The starting design is an antibody Fv, made of a VH and a VL domain, modelled against an NHLP leader peptide family natural product from an unclassified Actinomadura. The target sequence may represent a single domain of that protein. All structures and binding effects described here are computed predictions, and none has been measured.

Target sequence: MPYETEIRDRLIARAMRDHDFRELLLTSAADACQEELGLIPPGCDVRVVADRRDVIHIVVPAQPDGDGP

Starting design: VH: EVQLVESGGGLVQPGGSLKLSCAASGFTISDDWLHWVRQASGKGLEWVGRIKSESRNYATAYAASMRGRLTISRDDSKNTAFLQMNSLKSDDTAMYYCVIKNNNALPQWGQGTLVTVSS VL: DIVMTQSPLSLSVTPGEPASISCRSSQSLDDDDKLPNYEWYLQKPGQSPQPLIYLLPYRFSGVPDRFSGSGSGTDFTLKIIRVEAEDAGTYYCMQNYGDQKTFGQGTRLEIK

Residues are numbered sequentially along each chain, without a standard antibody numbering scheme.

VH sits against a helical stretch of the target and the loop that follows it. VH Trp33 lies on target Gln34 and Glu35, and VH Lys52 forms a salt bridge with Glu35. VH Trp33, Ser53 and Ser55 all hydrogen bond to target Asp31. In CDR-H3, VH Lys101 and Asn103 follow the target loop from Leu39 to Gly43.

VL reaches toward the target's N-terminal region. VL Asp33 pairs with target Arg17, VL Leu35 and Asn37 meet Arg10, and VL Tyr58 contacts Tyr3 and Glu6. VL Leu55 rests on target Leu37, while VL Tyr54 and Phe60 cover Leu39 and Pro42.

Each candidate carries one mutation and is compared with the template, meaning the best design so far.

## Candidate 1: VH Asp32Phe

VH Asp32, in CDR-H1, only grazes target Gln34 and Ile40. Swapping in phenylalanine is predicted to leave the Fv about as good a binder as before, so the template stays.

The new ring packs against target Ile40. An aromatic side chain is a reasonable partner for isoleucine, but this added contact apparently contributes too little to matter.

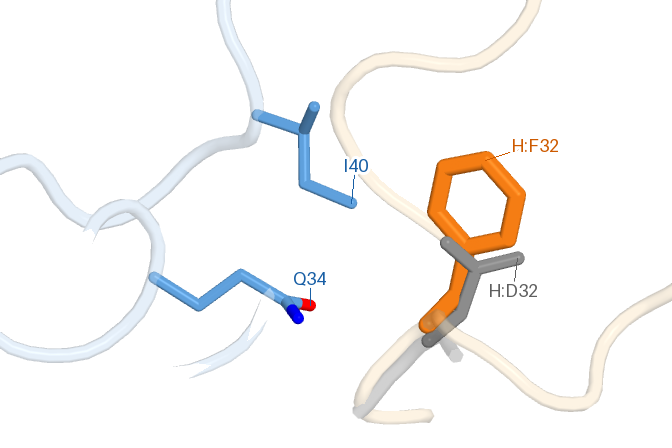
VH Asp32Phe beside target Gln34 and Ile40, with the old side chain in gray, the new one in orange and target residues in blue. These views use one predicted model apiece and draw its polar contacts as dashes; some don't hold up in repeat predictions, and the text doesn't count them.

## Candidate 2: VL Gly98Asp

VL Gly98 lies in CDR-L3 and has no lasting contact with the target. Replacing it with aspartate is expected to leave the strength of the complex essentially unchanged, and the mutation is not kept.

The aspartate finds no partner either. The position probably tolerates a charged side chain because it lies outside the interface.

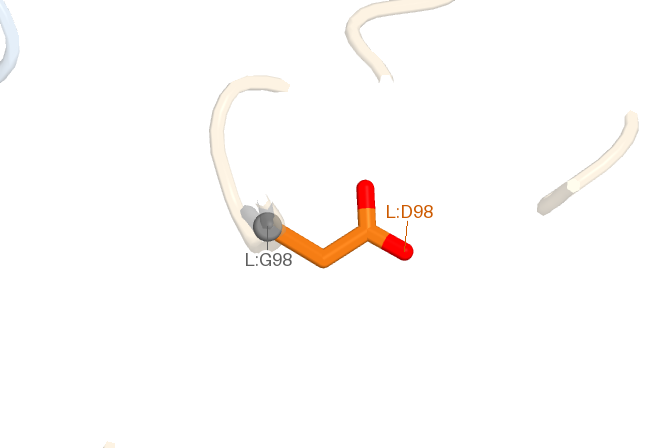
VL Gly98Asp, with no target residue near enough to be drawn.

## Candidate 3: VL Asp31Lys

VL Asp31 belongs to a run of aspartates in CDR-L1 and makes no consistent target contact. For the variant with lysine here, the interface is predicted to bind better, and this candidate becomes the template.

The lysine lies near target Arg14, a like-charge pairing that does not explain the gain. Elsewhere, VL Tyr58 picks up packing against target Ile7. One possibility is that a less negative CDR-L1 suits a target surface that also carries Glu35 and Glu36, although the lysine forms no salt bridge with either.

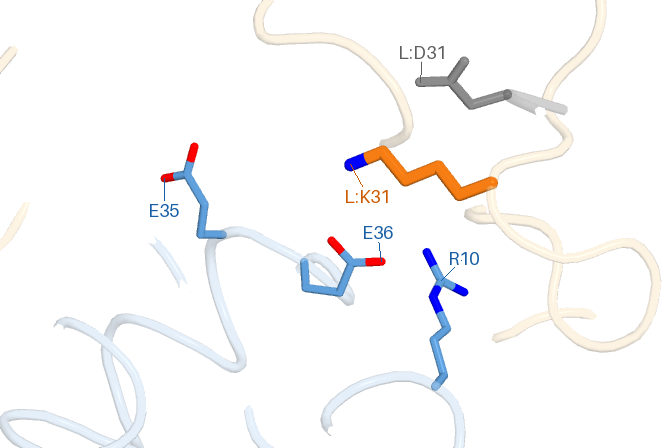
VL Asp31Lys with target Arg10, Glu35 and Glu36, the previous binder being overlaid on the new pose.

## Candidate 4: VL Pro57Lys

VL Pro57, in CDR-L2, does not steadily engage the target. The mutation to lysine is predicted to enhance affinity and is carried forward.

Lys57 forms a salt bridge with target Glu6. VL Asn37 gains packing on target Leu37, and VL Asn96 hydrogen bonds to the backbone of Gly38. Meanwhile, VL Tyr58 leaves target Ile7, and VH Asn103 loses a hydrogen bond to the Cys44 backbone. A flexible, positive side chain near an acidic residue is a plausible source of the gain, though removing proline may also let the loop settle differently.

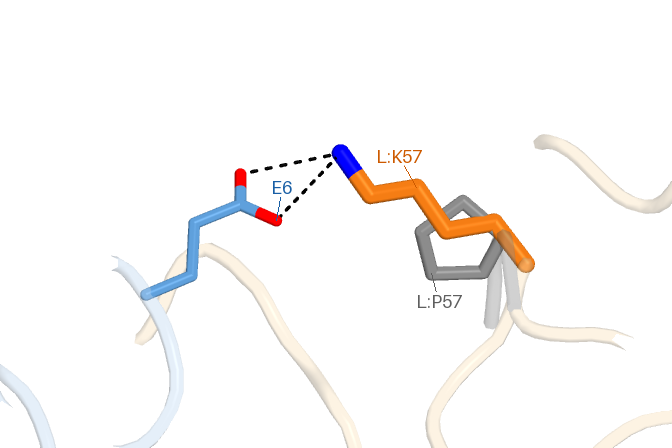
VL Pro57Lys and target Glu6.

## Candidate 5: VL Glu39Tyr

VL Glu39, at the end of CDR-L1, brushes target Gly38. With tyrosine in its place, binding is expected to be compromised, so the glutamate stays.

Tyr39 hydrogen bonds to the backbone of target Leu37, and VL Leu55 gains packing on target Leu39. These additions do not account for the decline. The ring may be too bulky for this position, a reminder that new contacts need not make a better interface.

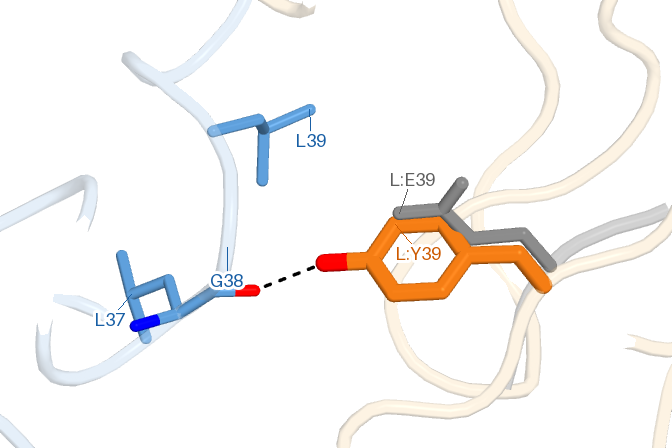
VL Glu39Tyr with target Leu37, Gly38 and Leu39.

## Candidate 6: VH Ala105Asp

VH Ala105, in CDR-H3, makes only glancing contact with target Pro42. Relative to the template, the aspartate variant is predicted to bind better, and it takes over as the template.

Asp105 itself just skims target Pro42 and Gly43. However, VH Lys101 gains a backbone-to-backbone hydrogen bond with target Ile40, and VH Asn103 recovers its bond to the Cys44 backbone. The benefit therefore looks indirect: a short, charged side chain may favor a CDR-H3 shape that lines up with the target's main chain.

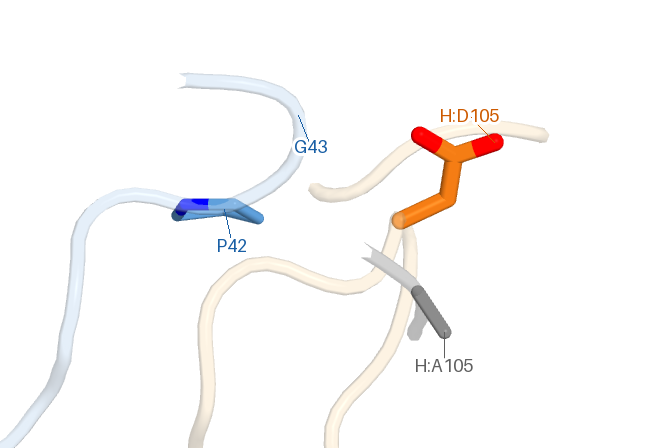
VH Ala105Asp next to target Pro42 and Gly43.

## Candidate 7: VH Asp105Leu

The newly introduced VH Asp105 lies at the edge of target Pro42 and Gly43. Swapping in leucine is predicted to make the Fv a weaker binder, so aspartate is retained.

Leu105 has no stable target contact, and the backbone bond between VH Lys101 and target Ile40 disappears. That bond is absent with both alanine and leucine, which supports the idea that aspartate helps arrange the loop.

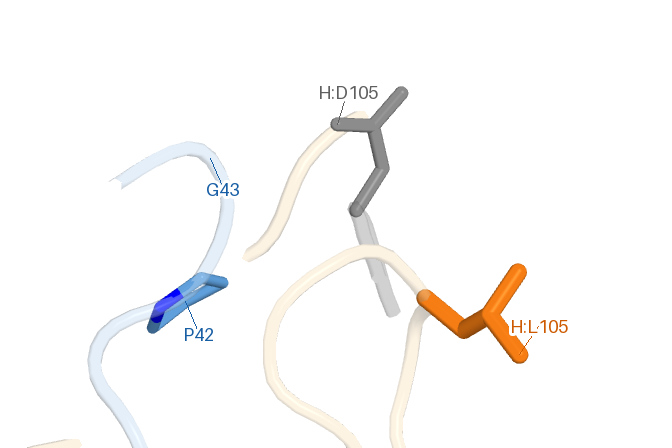
VH Asp105Leu with target Pro42 and Gly43.

## Candidate 8: VL Tyr58Ile

VL Tyr58, in CDR-L2, packs on target Tyr3 and hydrogen bonds to Glu6. Changing it to isoleucine is expected to strengthen the complex, and the mutation enters the template.

Ile58 keeps the Tyr3 packing, and VL Leu35 shifts from target Ile7 to Tyr3. The hydrogen bond to target Glu6 is lost, as is the salt bridge from VL Lys57. A compact hydrophobic residue may let VL close more snugly around Tyr3, outweighing polar interactions for which water can compete.

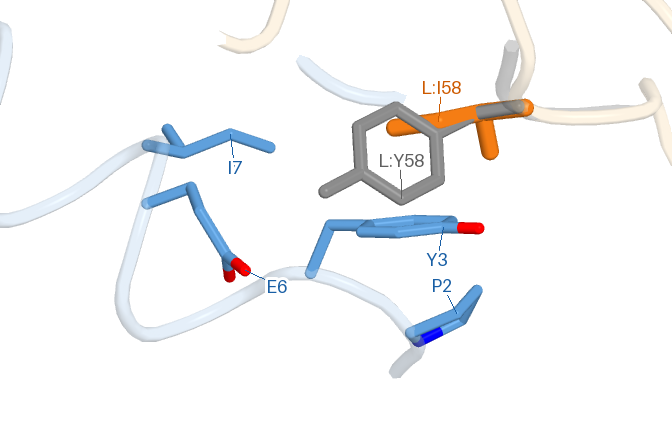
VL Tyr58Ile among target Pro2, Tyr3, Glu6 and Ile7.

## Candidate 9: VH Asn102Val

VH Asn102, in CDR-H3, lightly touches target Ile40 and Pro42. For the valine variant, the interface is predicted to bind worse, and the template is unchanged.

Val102 still grazes target Ile40, but its neighbors suffer. VH Lys101 loses its backbone bond to Ile40, and VH Asn103 loses its bonds to the main chain of Gly43 and Cys44. Asparagine readily adopts turn conformations that beta-branched valine resists, so the loop's shape may be the cause.

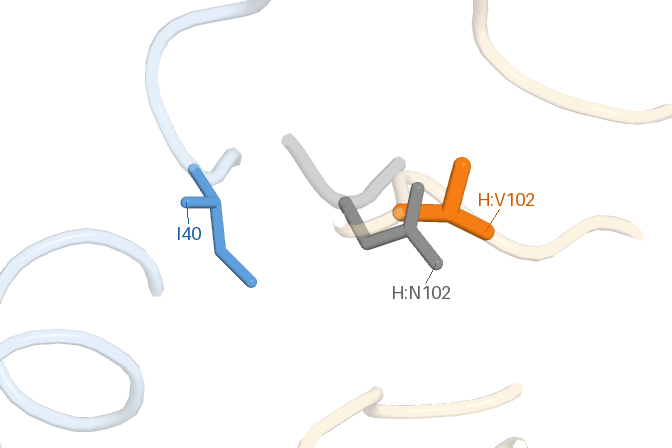
VH Asn102Val beside target Ile40.

## Candidate 10: VH Asn102Lys

The same VH Asn102, with its marginal contacts to target Ile40 and Pro42, now becomes lysine. This mutation is predicted to reduce affinity and is set aside.

Lys102 scarcely reaches target Ile40. Backbone bonds are lost between VH Lys101 and Ile40 and between VH Asn104 and target Gly43. Since both a branched hydrophobe and a long charged residue disturb this pairing, asparagine itself probably supports the loop geometry.

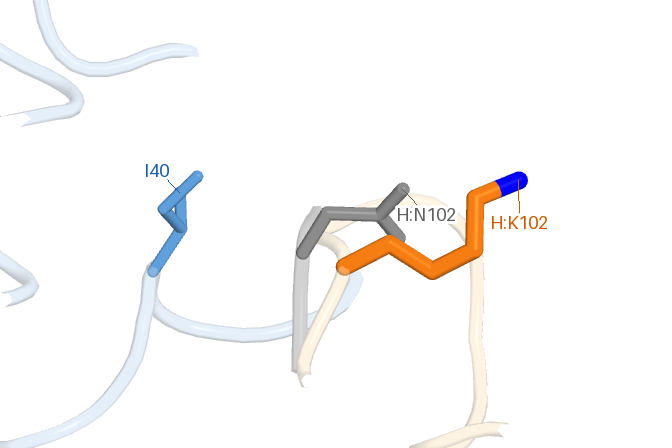
VH Asn102Lys beside target Ile40.

## Candidate 11: VH Trp33Asn

VH Trp33, in CDR-H1, packs across target Asp31, Gln34 and Glu35. It also hydrogen bonds to Asp31 and, through its backbone, to Gln34. If it is replaced by asparagine, binding is predicted to be severely compromised, so tryptophan remains.

Asn33 packs on and hydrogen bonds to target Gln34 alone. VH Ser53 loses its bond to target Asp31, and VH Lys101 and Asn103 lose theirs to Ile40 and Cys44. The indole offers a broad surface together with a hydrogen bond donor, and it likely anchors VH on the helix in a way a small amide cannot.

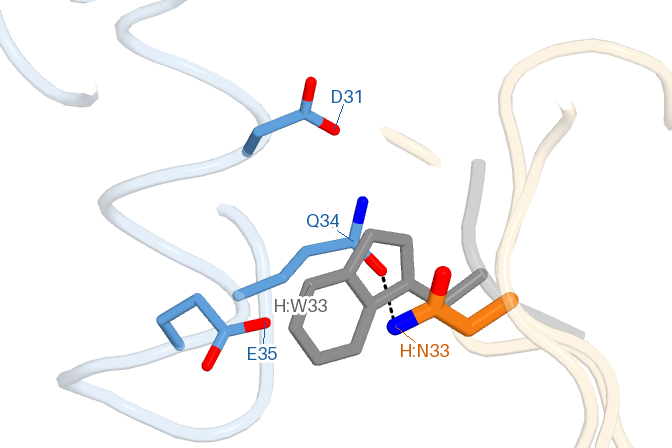
VH Trp33Asn against target Asp31, Gln34 and Glu35.

## Candidate 12: VH Ser53His

VH Ser53, in CDR-H2, hydrogen bonds to target Asp31. Relative to the template, the histidine variant is predicted to bind worse, and it is not adopted.

His53 keeps that bond and adds packing on the same aspartate. However, VH Ser55 loses its own bond to it, and the backbones of VH Asp31 and Trp33 release target Gln34. The larger ring appears to crowd a network that small hydroxyl groups can share.

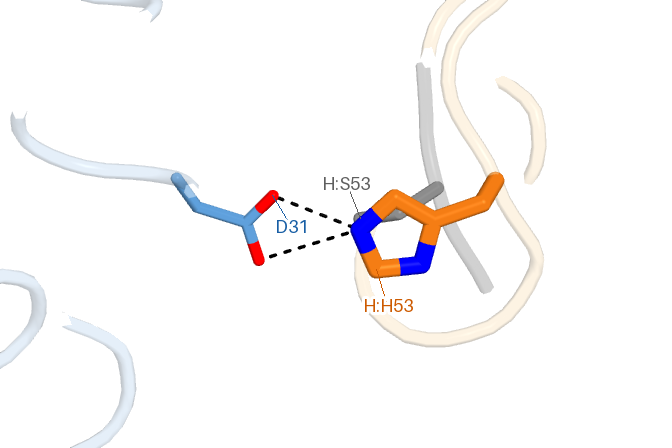
VH Ser53His and target Asp31.

## Candidate 13: VH Asn103Met

VH Asn103, in CDR-H3, packs on target Ile40, pairs backbone to backbone with Gly43, and hydrogen bonds to the Cys44 main chain. Swapping in methionine is predicted to give a weaker binder, so the template stands.

Met103 makes no persistent target contact. VH Asn102 gains packing on target Ile40, but VH Lys101 and Asn104 lose their backbone bonds to Ile40 and Gly43. Methionine lacks the polar amide that probably holds this segment in register.

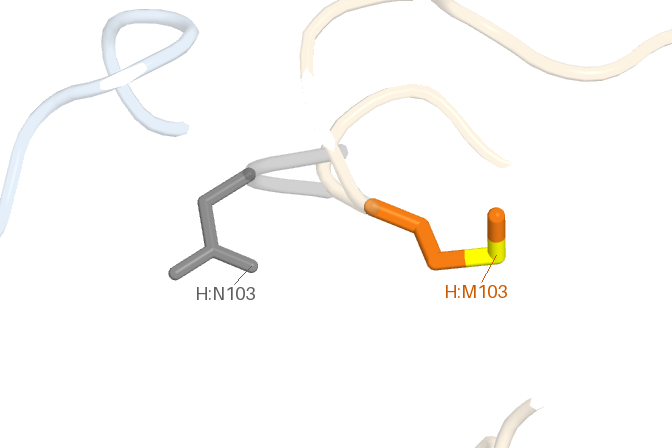
VH Asn103Met, with the previous binder overlaid on the new pose and no target residue close enough to appear.

## Candidate 14: VL Lys57Trp

In the current template, VL Lys57 in CDR-L2 packs against target Tyr3. Tryptophan at this position is expected to weaken the complex, and lysine is kept.

Trp57 also packs on Tyr3, and VL Leu35 regains contact with target Ile7, so the contacts offer no clear explanation. Lysine is favored over both proline and tryptophan, perhaps because its flexibility and charge suit this acidic region even without a salt bridge.

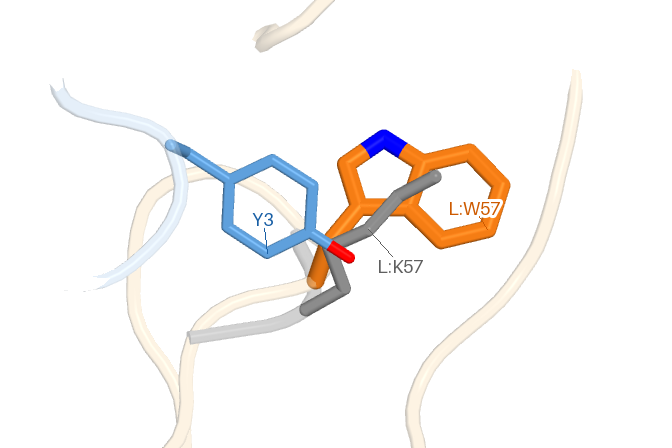
VL Lys57Trp and target Tyr3.

## Candidate 15: VL Leu55Phe

VL Leu55, in CDR-L2, packs against target Ile7 and Leu37. For the phenylalanine variant, the interface is predicted to bind far worse, and the mutation is discarded.

Phe55 touches the same residues, and VL Leu35 gains packing on Ile7. Yet VL Asn37 loses its hydrogen bonds to target Arg10 and the Glu36 backbone, and VH Lys101 loses its bond to Ile40. The site seems sized for leucine, with the larger, rigid ring pushing neighboring partners out of alignment.

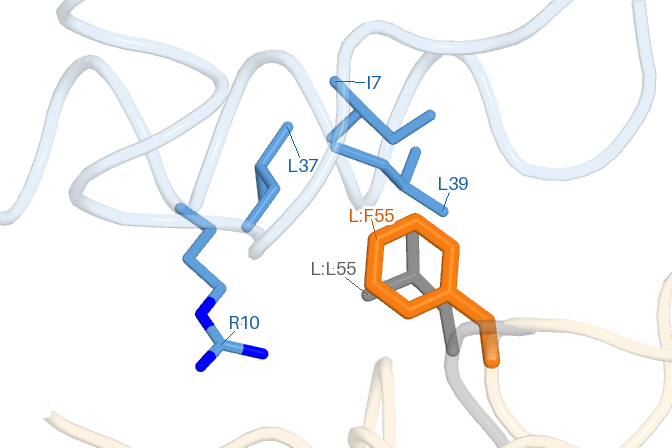
VL Leu55Phe with target Ile7, Arg10, Leu37 and Leu39.

## Candidate 16: VH Asn103Asp

VH Asn103, which contacts target Ile40, Gly43 and Cys44, is changed to the similarly shaped aspartate. The mutation is predicted to lower affinity and is not carried forward.

Asp103 has no steady partner, and the interface rearranges. VH Asp32 gains a hydrogen bond to target Gln34, while the backbones of VH Asp31 and Trp33 lose theirs. VH Lys101 moves from target Leu39 to Ile40, and VH Asp105 packs on Pro42. Neither aspartate nor methionine has a side-chain hydrogen bond donor, which suggests that this position needs asparagine's amide.

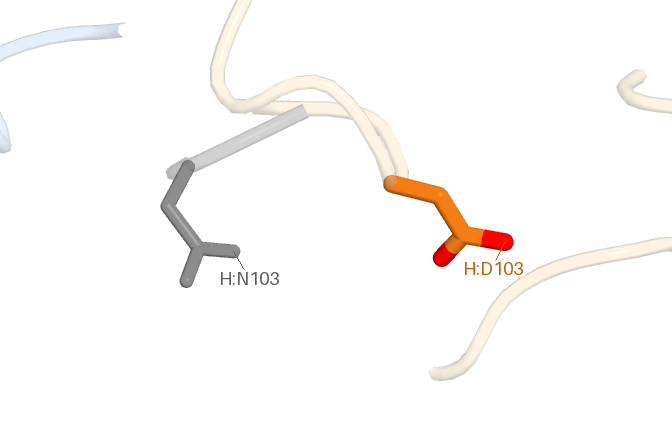
VH Asn103Asp, shown with the previous binder laid over the new pose and no target residue within drawing range.

## The resulting design

The best design overall is candidate 8, which combines VL Asp31Lys, Pro57Lys and Tyr58Ile with VH Ala105Asp. It is predicted to bind far better than the starting design, although confidence in its modelled interface is only moderate.

Final design: VH: EVQLVESGGGLVQPGGSLKLSCAASGFTISDDWLHWVRQASGKGLEWVGRIKSESRNYATAYAASMRGRLTISRDDSKNTAFLQMNSLKSDDTAMYYCVIKNNNDLPQWGQGTLVTVSS VL: DIVMTQSPLSLSVTPGEPASISCRSSQSLDKDDKLPNYEWYLQKPGQSPQPLIYLLKIRFSGVPDRFSGSGSGTDFTLKIIRVEAEDAGTYYCMQNYGDQKTFGQGTRLEIK

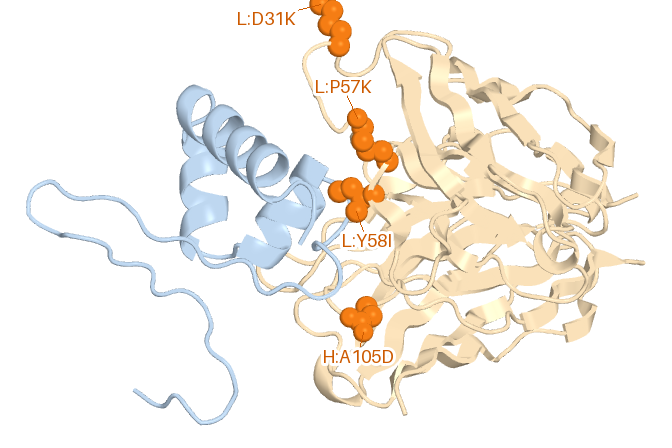
The whole final complex, with the target in pale blue, the binder in pale orange and the side chains that differ from the start as orange spheres.

## What this target wants from a binder

At the target helix bearing Asp31, Gln34 and Glu35, the predictions favor a broad aromatic hydrogen bond donor at VH Trp33 and a small hydroxyl at VH Ser53. VH Ser55 and Lys52 complete this polar patch in the model, though neither is varied.

Along target Ile40 to Cys44, they favor a CDR-H3 that can pair with the main chain, with asparagine at VH 102 and 103 and aspartate at VH 105.

On the VL side, they favor leucine at 55 against target Ile7 and Leu37, and isoleucine at 58 with lysine at 57 around Tyr3. Lysine is also preferred to aspartate at VL 31. VL Asp33 and Asn37 supply polar partners for target Arg10, while VL Tyr54 and Phe60 cover Leu39 and Pro42.

The predictions argue against replacing VH Trp33 with a small residue, substituting VH Asn102 or Asn103, and adding bulky rings at VH 53 or VL 39, 55 and 57. An extra local contact is seldom predicted to help when it costs the surrounding hydrogen bonds.